The target is a restriction endonuclease from Lactobacillales, and the sequence shown may be only one domain of it.

Target sequence: MDFIKNKNYWTNHEGFPWISIADMGKDKYIGRTTRKITNKAVEEVFKGIVSPKGTLIMSFKLSIGKTNLLGKNSVHNEAIISIFPYWDNNNVLRNYLYLVLPIISNSGETISAIKGKTLNSKKIDVLPIPLPTIREQQEINTKVMLFLRILEIIS

The site centers on a strand running from target I80 to P85, with the H76 to E78 loop at one end and the aromatic Y86 and W87 at the other. A largely hydrophobic loop, from I124 to P132, lies nearby. Our binder is a minibinder of 63 residues.

Starting design: MEDEYYLIAEEPVEGDIEEAIERILERLKREEGLSEEELVVVVKQNARGERRVSVFVRRRRRR

Modelled complex:
């Protein structure tokens, strides 16, 4: 497959970000990527499927547990996965996971626990994912954001 | 730290995502007696657009 070499799939102008782990930085939202793809690539290689603006993504190869939110409708390479918490009012769970997945991935039992699981298992013995209540998630998100703003001011 | 969530079901999606979630939730309600309030549903999508529905339960029921 010559996706990488097909010049009709890549653009320096209008297009969709194609995200690699190298694009995943310290900023909460990814606004720029080294490479962008055309509508043709989206239709022919990605089957018309893109991750919408605001989607949580996580790395799970090499630098496991890096997280960002998408600043634009985007696609990503095979080292990254898109995560969509369902019924997530006001993105409370998304924002919580953005903050904590990098931290708990040091245990090796977070998103990486997806590896090797059976595709159609009714019940699986897995290590728990520590998710506090929705109220606690909101408090953590608020406190962390306040702390980060204070660090910005005094640095 | 107060509640823990355990993966109780994970399935590939073969079609409409909302229908897939509904089928899994109906099965879990029937077989495990779980309510939607006890569950967290996460959809994961890889670079090829392949999707999986993961369902987590807040805690295990005693037997």
């Amino acid at each position: 497959m010559d996706f990488i070499k097909n010049k009709n799939y890549w653009t320096n102008h209008e297009g969709f970000p194609w995200i690699s782990i190298a694009d995943m930085g310290k900023d909460k939202y990814i606004g720029r990527t080294t490479r962008k793809i055309t509508n043709k690539a989206v239709e022919e290689v990605f089957k018309g499927i893109v991750s919408p603006k605001g989607t949580l993504i996580m790395s799970f190869k090499l630098s496991i547990g890096k997280t960002n939110l998408l600043g634009k409708n985007s696609v990503h390479n095979e080292a990254i996965i898109s995560i969509f918490p369902y019924w997530d009012n006001n993105n409370v769970l998304r924002n919580y996971l953005y903050l904590v997945l990098p931290i708990i991935s040091n245990s090796g039992e977070t998103i990486s626990a997806i590896k090797g699981k059976t595709l159609n298992s009714k019940k699986i013995d897995v290590l728990p994912i520590p998710l506090p209540t929705i109220r606690e998630q909101q408090e953590i998100n608020t406190k962390v954001m306040l702390f980060l703003r204070i660090l910005e001011i005094i640095s | 730290m107060e509640d823990e969530y355990y993966l109780i079901a994970e399935e590939p999606v073969e079609g409409d995502i909302e229908e897939a979630i509904e089928r899994i939730l109906e099965r879990l309600k029937r077989e495990e007696g779980l309510s939607e309030e006890e569950l967290v549903v996460v959809v994961k999508q890889n670079a090829r657009g392949e999707r999986r529905v993961s369902v987590f339960v807040r805690r295990r029921r005693r037997r």

The binder's second strand pairs with the target, with backbone hydrogen bonds from V41, V43 and Q45 to target Y86, F84 and S82, respectively. Its first helix covers target Y86 and W87, and its first strand lies along the hydrophobic loop. All structures and outcomes here are predictions from a model, and none has been checked by experiment. Every replacement is in the binder, and each variant is made from, and compared with, the best design so far.

We begin with L to F at position 7 and I to N at position 8, which, per the model, probably do not alter affinity. The pose shifts: where L7 meets target I124, F7 meets V126, and binder Y6 gains contact with target I129, P130 and L131. Position 8 only grazes the target either way. The contacts seem rearranged without net benefit, so the starting design stays.

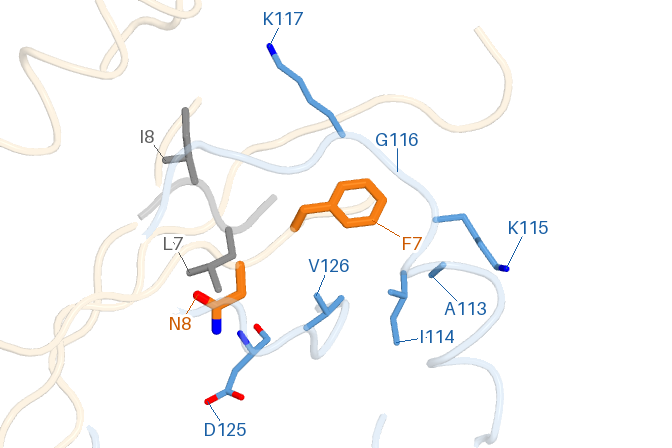
L to F at position 7 and I to N at position 8 near target I114, D125 and V126, with old side chains gray, new ones orange and target residues blue. In every panel, a dashed line is a polar contact in that particular model; the text goes by what most predictions agree on, which may be fewer bonds.

Next come E to L at position 2 and V to I at position 43, and the predicted verdict on binding is an improvement. E2 hardly reaches target E136, whereas L2 rests against target P132, a suitable partner for a nonpolar side chain. I43 keeps the backbone bond and contact with target F84 but leaves Y86. As the pose shifts, binder D3 gains a backbone bond to target L131, and binder E36 meets target W87. A better anchored N-terminus may explain the gain, though neither replacement is tested alone. This becomes the best design so far.

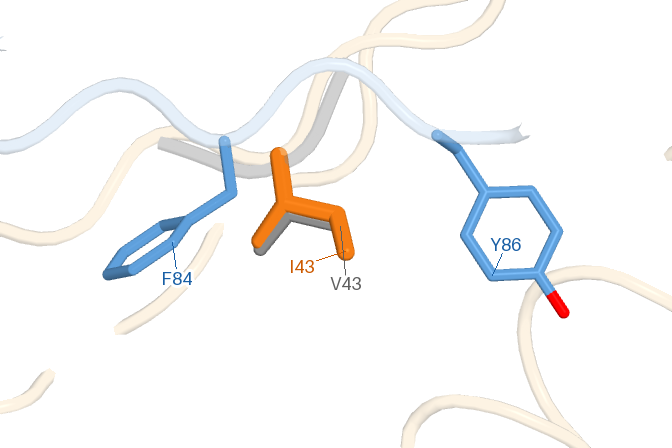
V to I at position 43, beside target F84 and Y86.

With I to Y at position 43 and K to F at position 44, the modelled interaction is undisturbed. Y43 engages target F84 as isoleucine does, and F44 reaches beyond target I81 to I83 and I124. Binder E18 loses a hydrogen bond to target Y86. The strand accommodates these aromatic rings, but their extra bulk brings no clear advantage, and they are not kept.

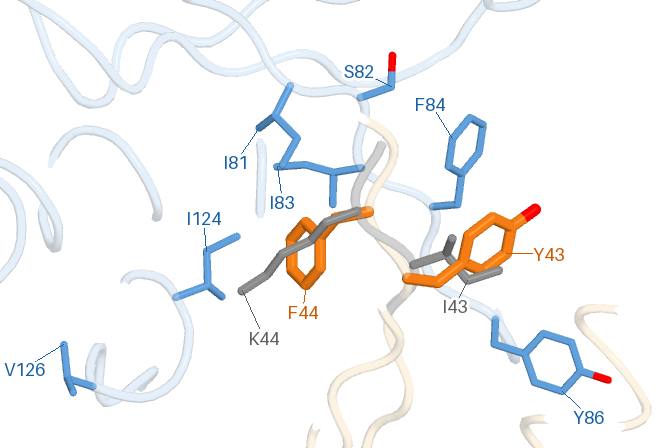
I to Y at position 43 and K to F at position 44, with target I81, I83, F84 and I124.

With E to W at position 10 and A to E at position 47, predicted binding worsens. W10 lies against target D125, where the glutamate only brushes I124. E47 meets target H76, N77 and E78 just as alanine does, but brings a negative charge beside E78, so repulsion is a plausible cause. Binder R48 loses its salt bridge to target E78, and the backbone bond from D3 to target L131 also goes. The variant is dropped.

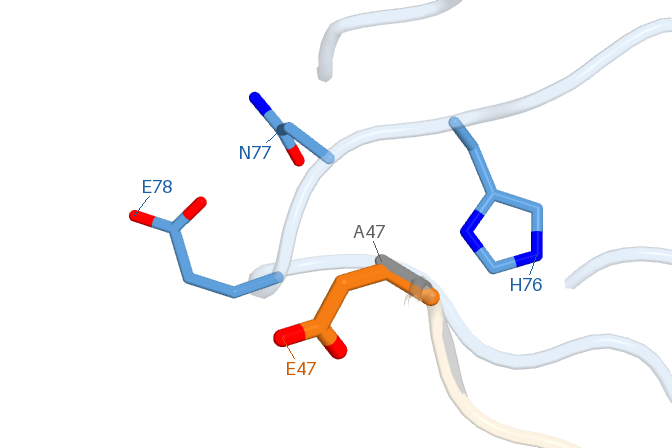
A to E at position 47, against target H76, N77 and E78.

If E to Y at position 4 and E to I at position 10 are introduced, binding is expected to stay about the same. Both glutamates are marginal to the interface, while Y4 touches target P130 and I10 touches target D125. Binder K44 and R52 also form salt bridges with D125. Such pairs may gain little over contact with water, and the best design so far is unchanged.

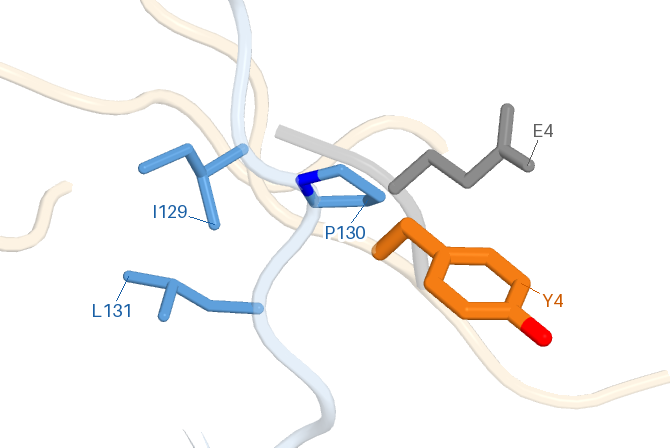
E to Y at position 4, near target I129, P130 and L131.

For D to V at position 3 and K to M at position 44, the model says the interface is left intact. V3 retains the bond to target L131, which uses only backbone atoms. M44 touches target I81 as lysine does, so it removes a charge without finding another partner. Neither is carried forward.

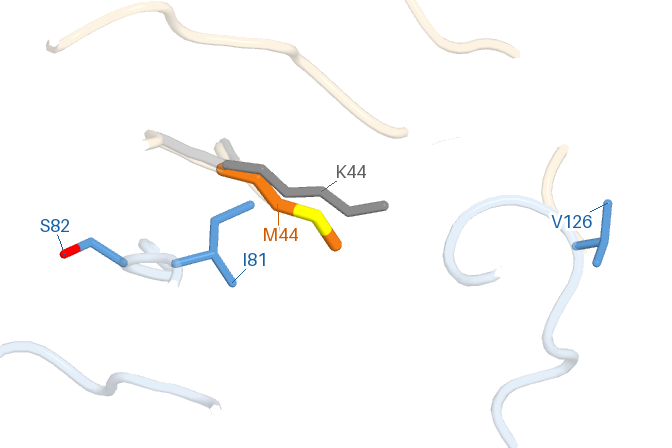
K to M at position 44, with target I81, S82 and V126.

Per the model, D to Y at position 3 and L to K at position 39 probably leave affinity where it is. Y3 loses the backbone bond to target L131, and position 39 remains at the fringe of target W87. Binder L2 and E36 lose their contacts with target P132 and W87, and E18 its hydrogen bond to Y86. The contacts do not explain why these losses cost so little. The variant is set aside.

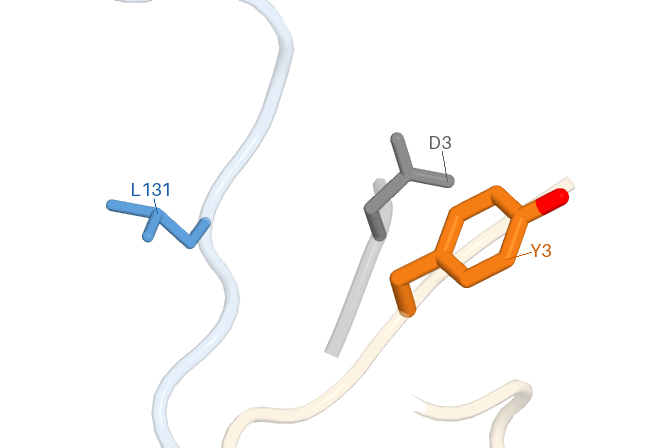
D to Y at position 3, beside target L131.

For V to Q at position 41 and A to E at position 47, the computed verdict is that binding worsens. The polar Q41 keeps valine's backbone bond and contact with target Y86 but loses W87. Binder E18 and L25 also come away from target Y86 and W87, respectively. E47 again sits beside target E78. Both variants carrying it fare worse, which casts suspicion on the charge, but here the disrupted aromatic patch could matter as much. Both replacements are discarded.

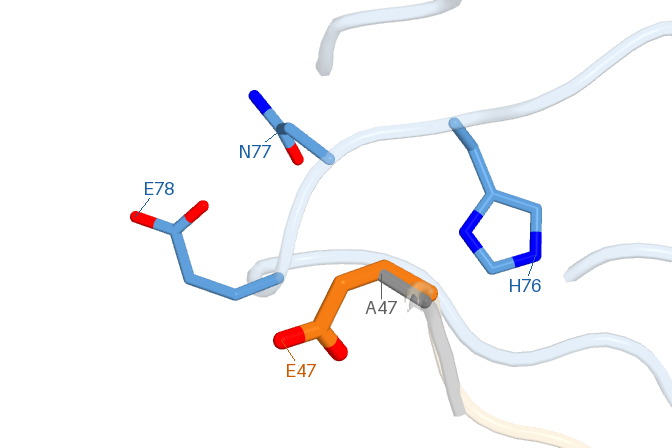
A to E at position 47, with target H76, N77 and E78.

After Y to F at position 6 and E to P at position 36, the predicted interaction is neither reinforced nor undermined. Y6 rests on target P128, while F6 finds no lasting partner. P36 meets target W87 as the glutamate does, suggesting that this contact needs no charge. The best design so far stands.

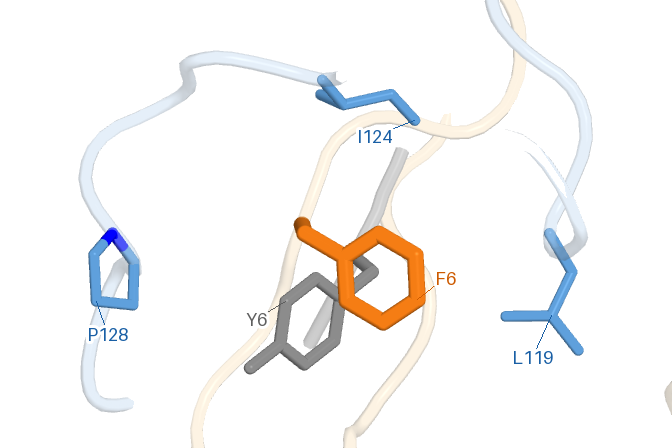
Y to F at position 6, near target L119, I124 and P128.

With K to L at position 44 and Q to M at position 45, predicted binding improves. L44 extends lysine's contact with target I81 to I83 and I114. M45 preserves glutamine's backbone bond to target S82 and contact with F84, and adds side-chain contact with I49, S51 and S82. Neighboring strand residues point in opposite directions, so the pair plausibly buries nonpolar surface on both faces of the sheet. Although binder E18 loses its hydrogen bond to target Y86, this becomes the best design so far.

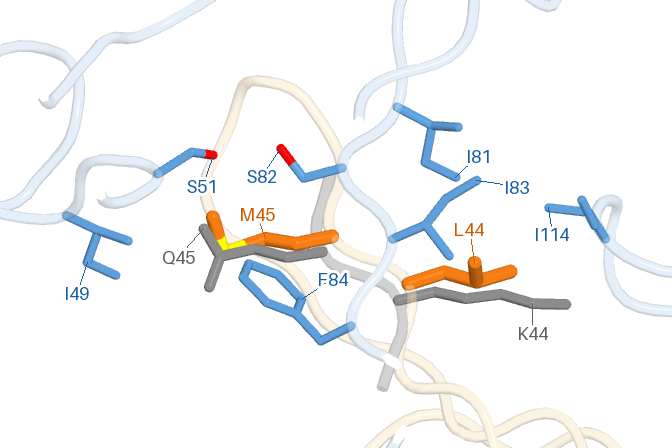
K to L at position 44 and Q to M at position 45, among target I49, S51, I81, I83, F84 and I114.

If we introduce E to S at position 10 and E to R at position 36, the model expects similar binding. S10 gives up glancing contacts with target A113, G116 and T118, while R36 still meets target W87 despite the reversed charge. The pose shifts and binder R48 settles against target E78. Neither glutamate appears essential, but we have no reason to keep the change.

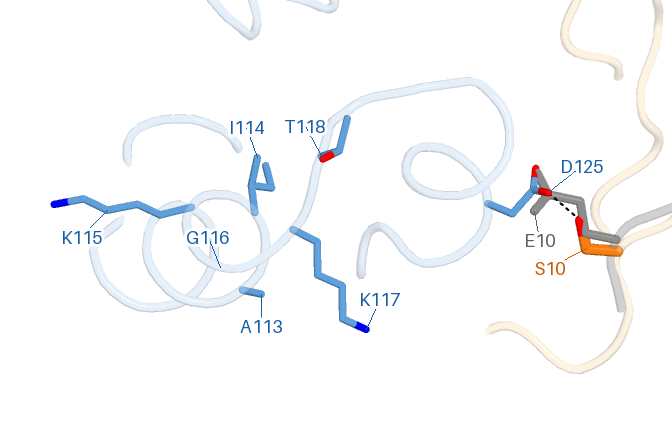
E to S at position 10, near the target stretch from A113 to T118.

Pairing E to S at position 10 with E to D at position 18, the model says, leaves the interface about as strong. Serine again has no stable partner, the pose shifts, and binder R48 meets target E78. The shorter D18 hydrogen bonds to target Y86, where E18 simply leans on it. This looks like an even exchange, and it is not adopted.

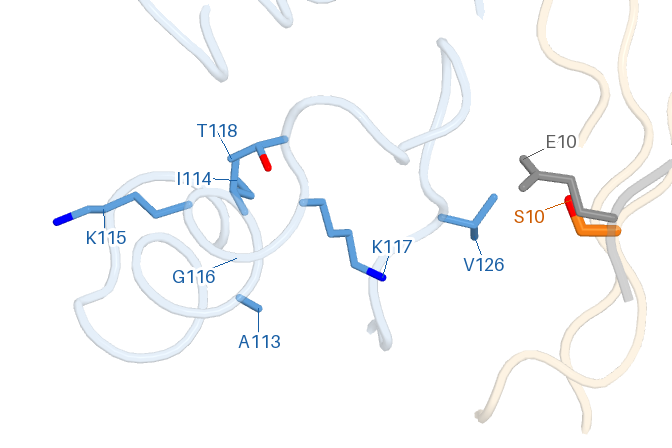
E to S at position 10, with target A113 to T118 and V126.

Per the model, I to A at position 21 and R to M at position 59 probably lower affinity. A21 still touches target Y86, but offers its ring much less surface than isoleucine and may leave a gap beneath the binder's helix. Position 59 has no lasting target contact with either residue, making position 21 the likelier cause. Binder I8 gains contact with target L119, yet the variant is dropped.

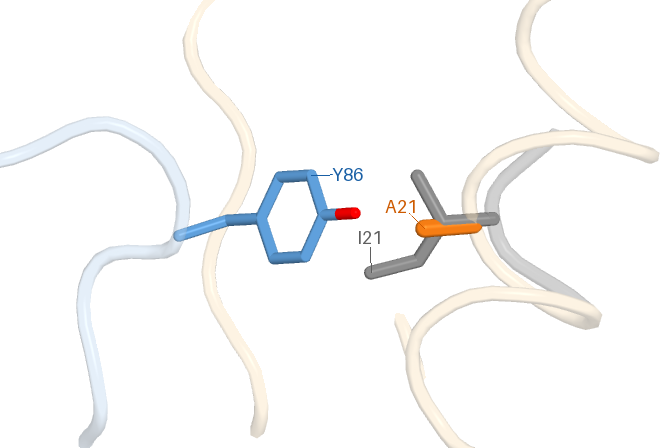
I to A at position 21, beside target Y86.

For Y to S at position 5 and R to K at position 51, the predicted verdict is steady binding. S5 keeps tyrosine's backbone bond to target I129 and contact with L131, and its hydroxyl adds a bond to the I129 backbone. Position 51 stays off the interface. The pose shifts, costing the D3 bond to target L131 and the Y6 contact with target P128. Gains and losses may cancel, and the best design so far remains.

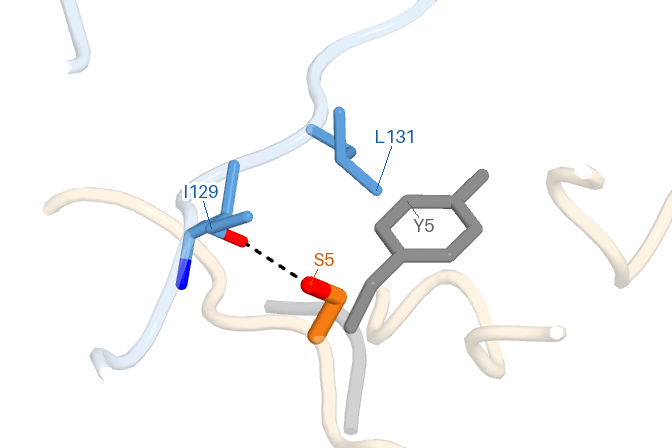
Y to S at position 5, with target I129 and L131.

With I to Y at position 21 and V to W at position 42, the modelled interaction is undermined. Y21 still meets target Y86, and W42 presses against target I83, L97 and I129, where valine only skims the surface. Binder Y6 and R48 gain contact with target V126 and E78, but L25 and V41 both lose target W87. The large rings may pry that patch apart, and neither is kept.

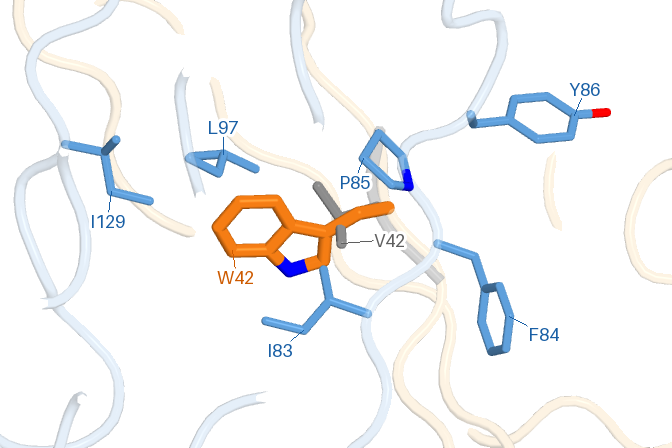
V to W at position 42, among target I83, Y86, L97 and I129.

With D to E at position 3 and V to I at position 42, predicted binding holds. E3 preserves the backbone bond to target L131. I42 brushes target I83 through Y86 as valine does, and just reaches L97. Binder L7 and R48 pick up target I124 and E78. These conservative replacements appear tolerated, but they are not carried forward.

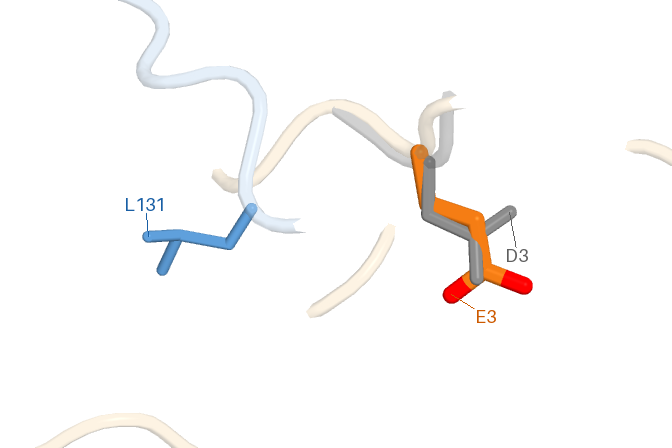
D to E at position 3, next to target L131.

If I to V at position 8 and M to Q at position 45 are introduced, binding is predicted to weaken. Position 8 has no stable target contact before or after. The restored Q45 keeps the backbone bond to target S82 and contact with F84, but loses methionine's side-chain contacts with I49, S51 and S82. The pose also shifts, with binder Y6 leaving target P128 and R48 meeting target E78. The result supports a role for methionine without fully isolating it, and M45 stays.

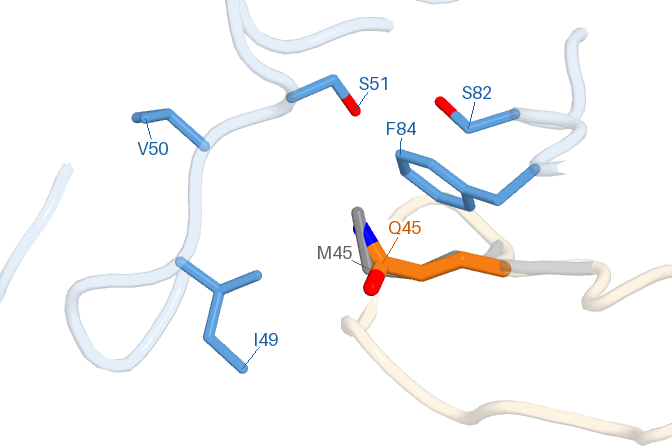
M to Q at position 45, with target I49, S51, S82 and F84.

For I to K at position 8 and F to M at position 56, the model says the interface weakens. Neither residue at position 8 holds onto the target. F56, in the binder's third strand, spans target A113 and I129, whereas M56 retains only I129. A broad, rigid ring may fill this space better, although lysine could also disturb the binder's own fold. This variant is not kept.

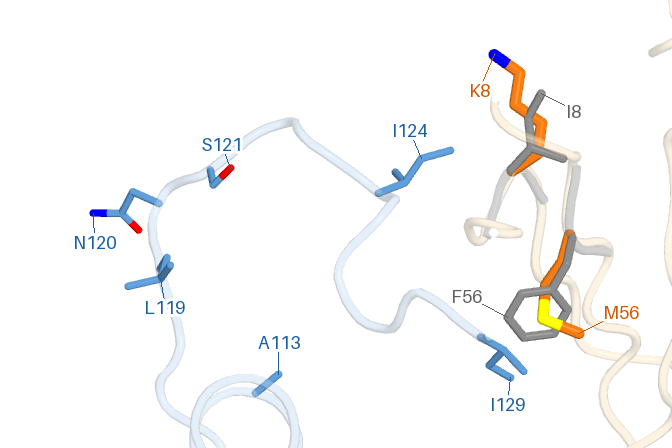
I to K at position 8 and F to M at position 56, near target A113, L119, I124 and I129.

The best design overall therefore carries E to L at position 2, V to I at position 43, K to L at position 44 and Q to M at position 45. It is predicted to bind better than the starting design, and the model is confident of its interface.

Final design: MLDEYYLIAEEPVEGDIEEAIERILERLKREEGLSEEELVVVILMNARGERRVSVFVRRRRRR

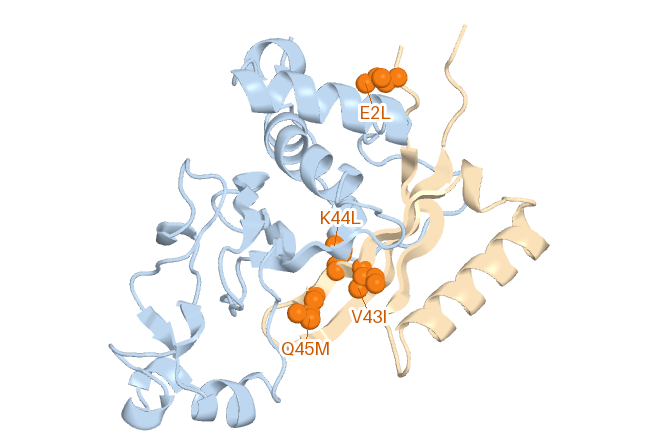
The whole final complex, with the target pale blue, the binder pale orange and the side chains that differ from the start as orange spheres.

The predictions favor a binder that pairs its backbone with the target strand through positions 41, 43 and 45 and surrounds that pairing with nonpolar side chains. They favor methionine at 45 for target I49, S51 and F84, leucine at 44 for target I81, I83 and I114, and isoleucine at 43 for target F84, where tyrosine also fits. Medium-sized aliphatic residues at binder positions 21, 25 and 41 cover target Y86 and W87. Along the hydrophobic loop, the preferred design places L2 by target P130 and P132, bonds the backbone at positions 3 and 5 to target L131 and I129, and sets the ring of F56 between target A113 and I129. Alanine at 47, followed by R48, suits the loop around target E78.

Binder positions 3, 10 and 36 accept varied side chains. Since replacements come in pairs, the cautions are inferences: the predictions argue against an acid at 47, glutamine at 41 or 45, a much smaller or larger residue at 21, tryptophan at 42 and loss of the ring at 56.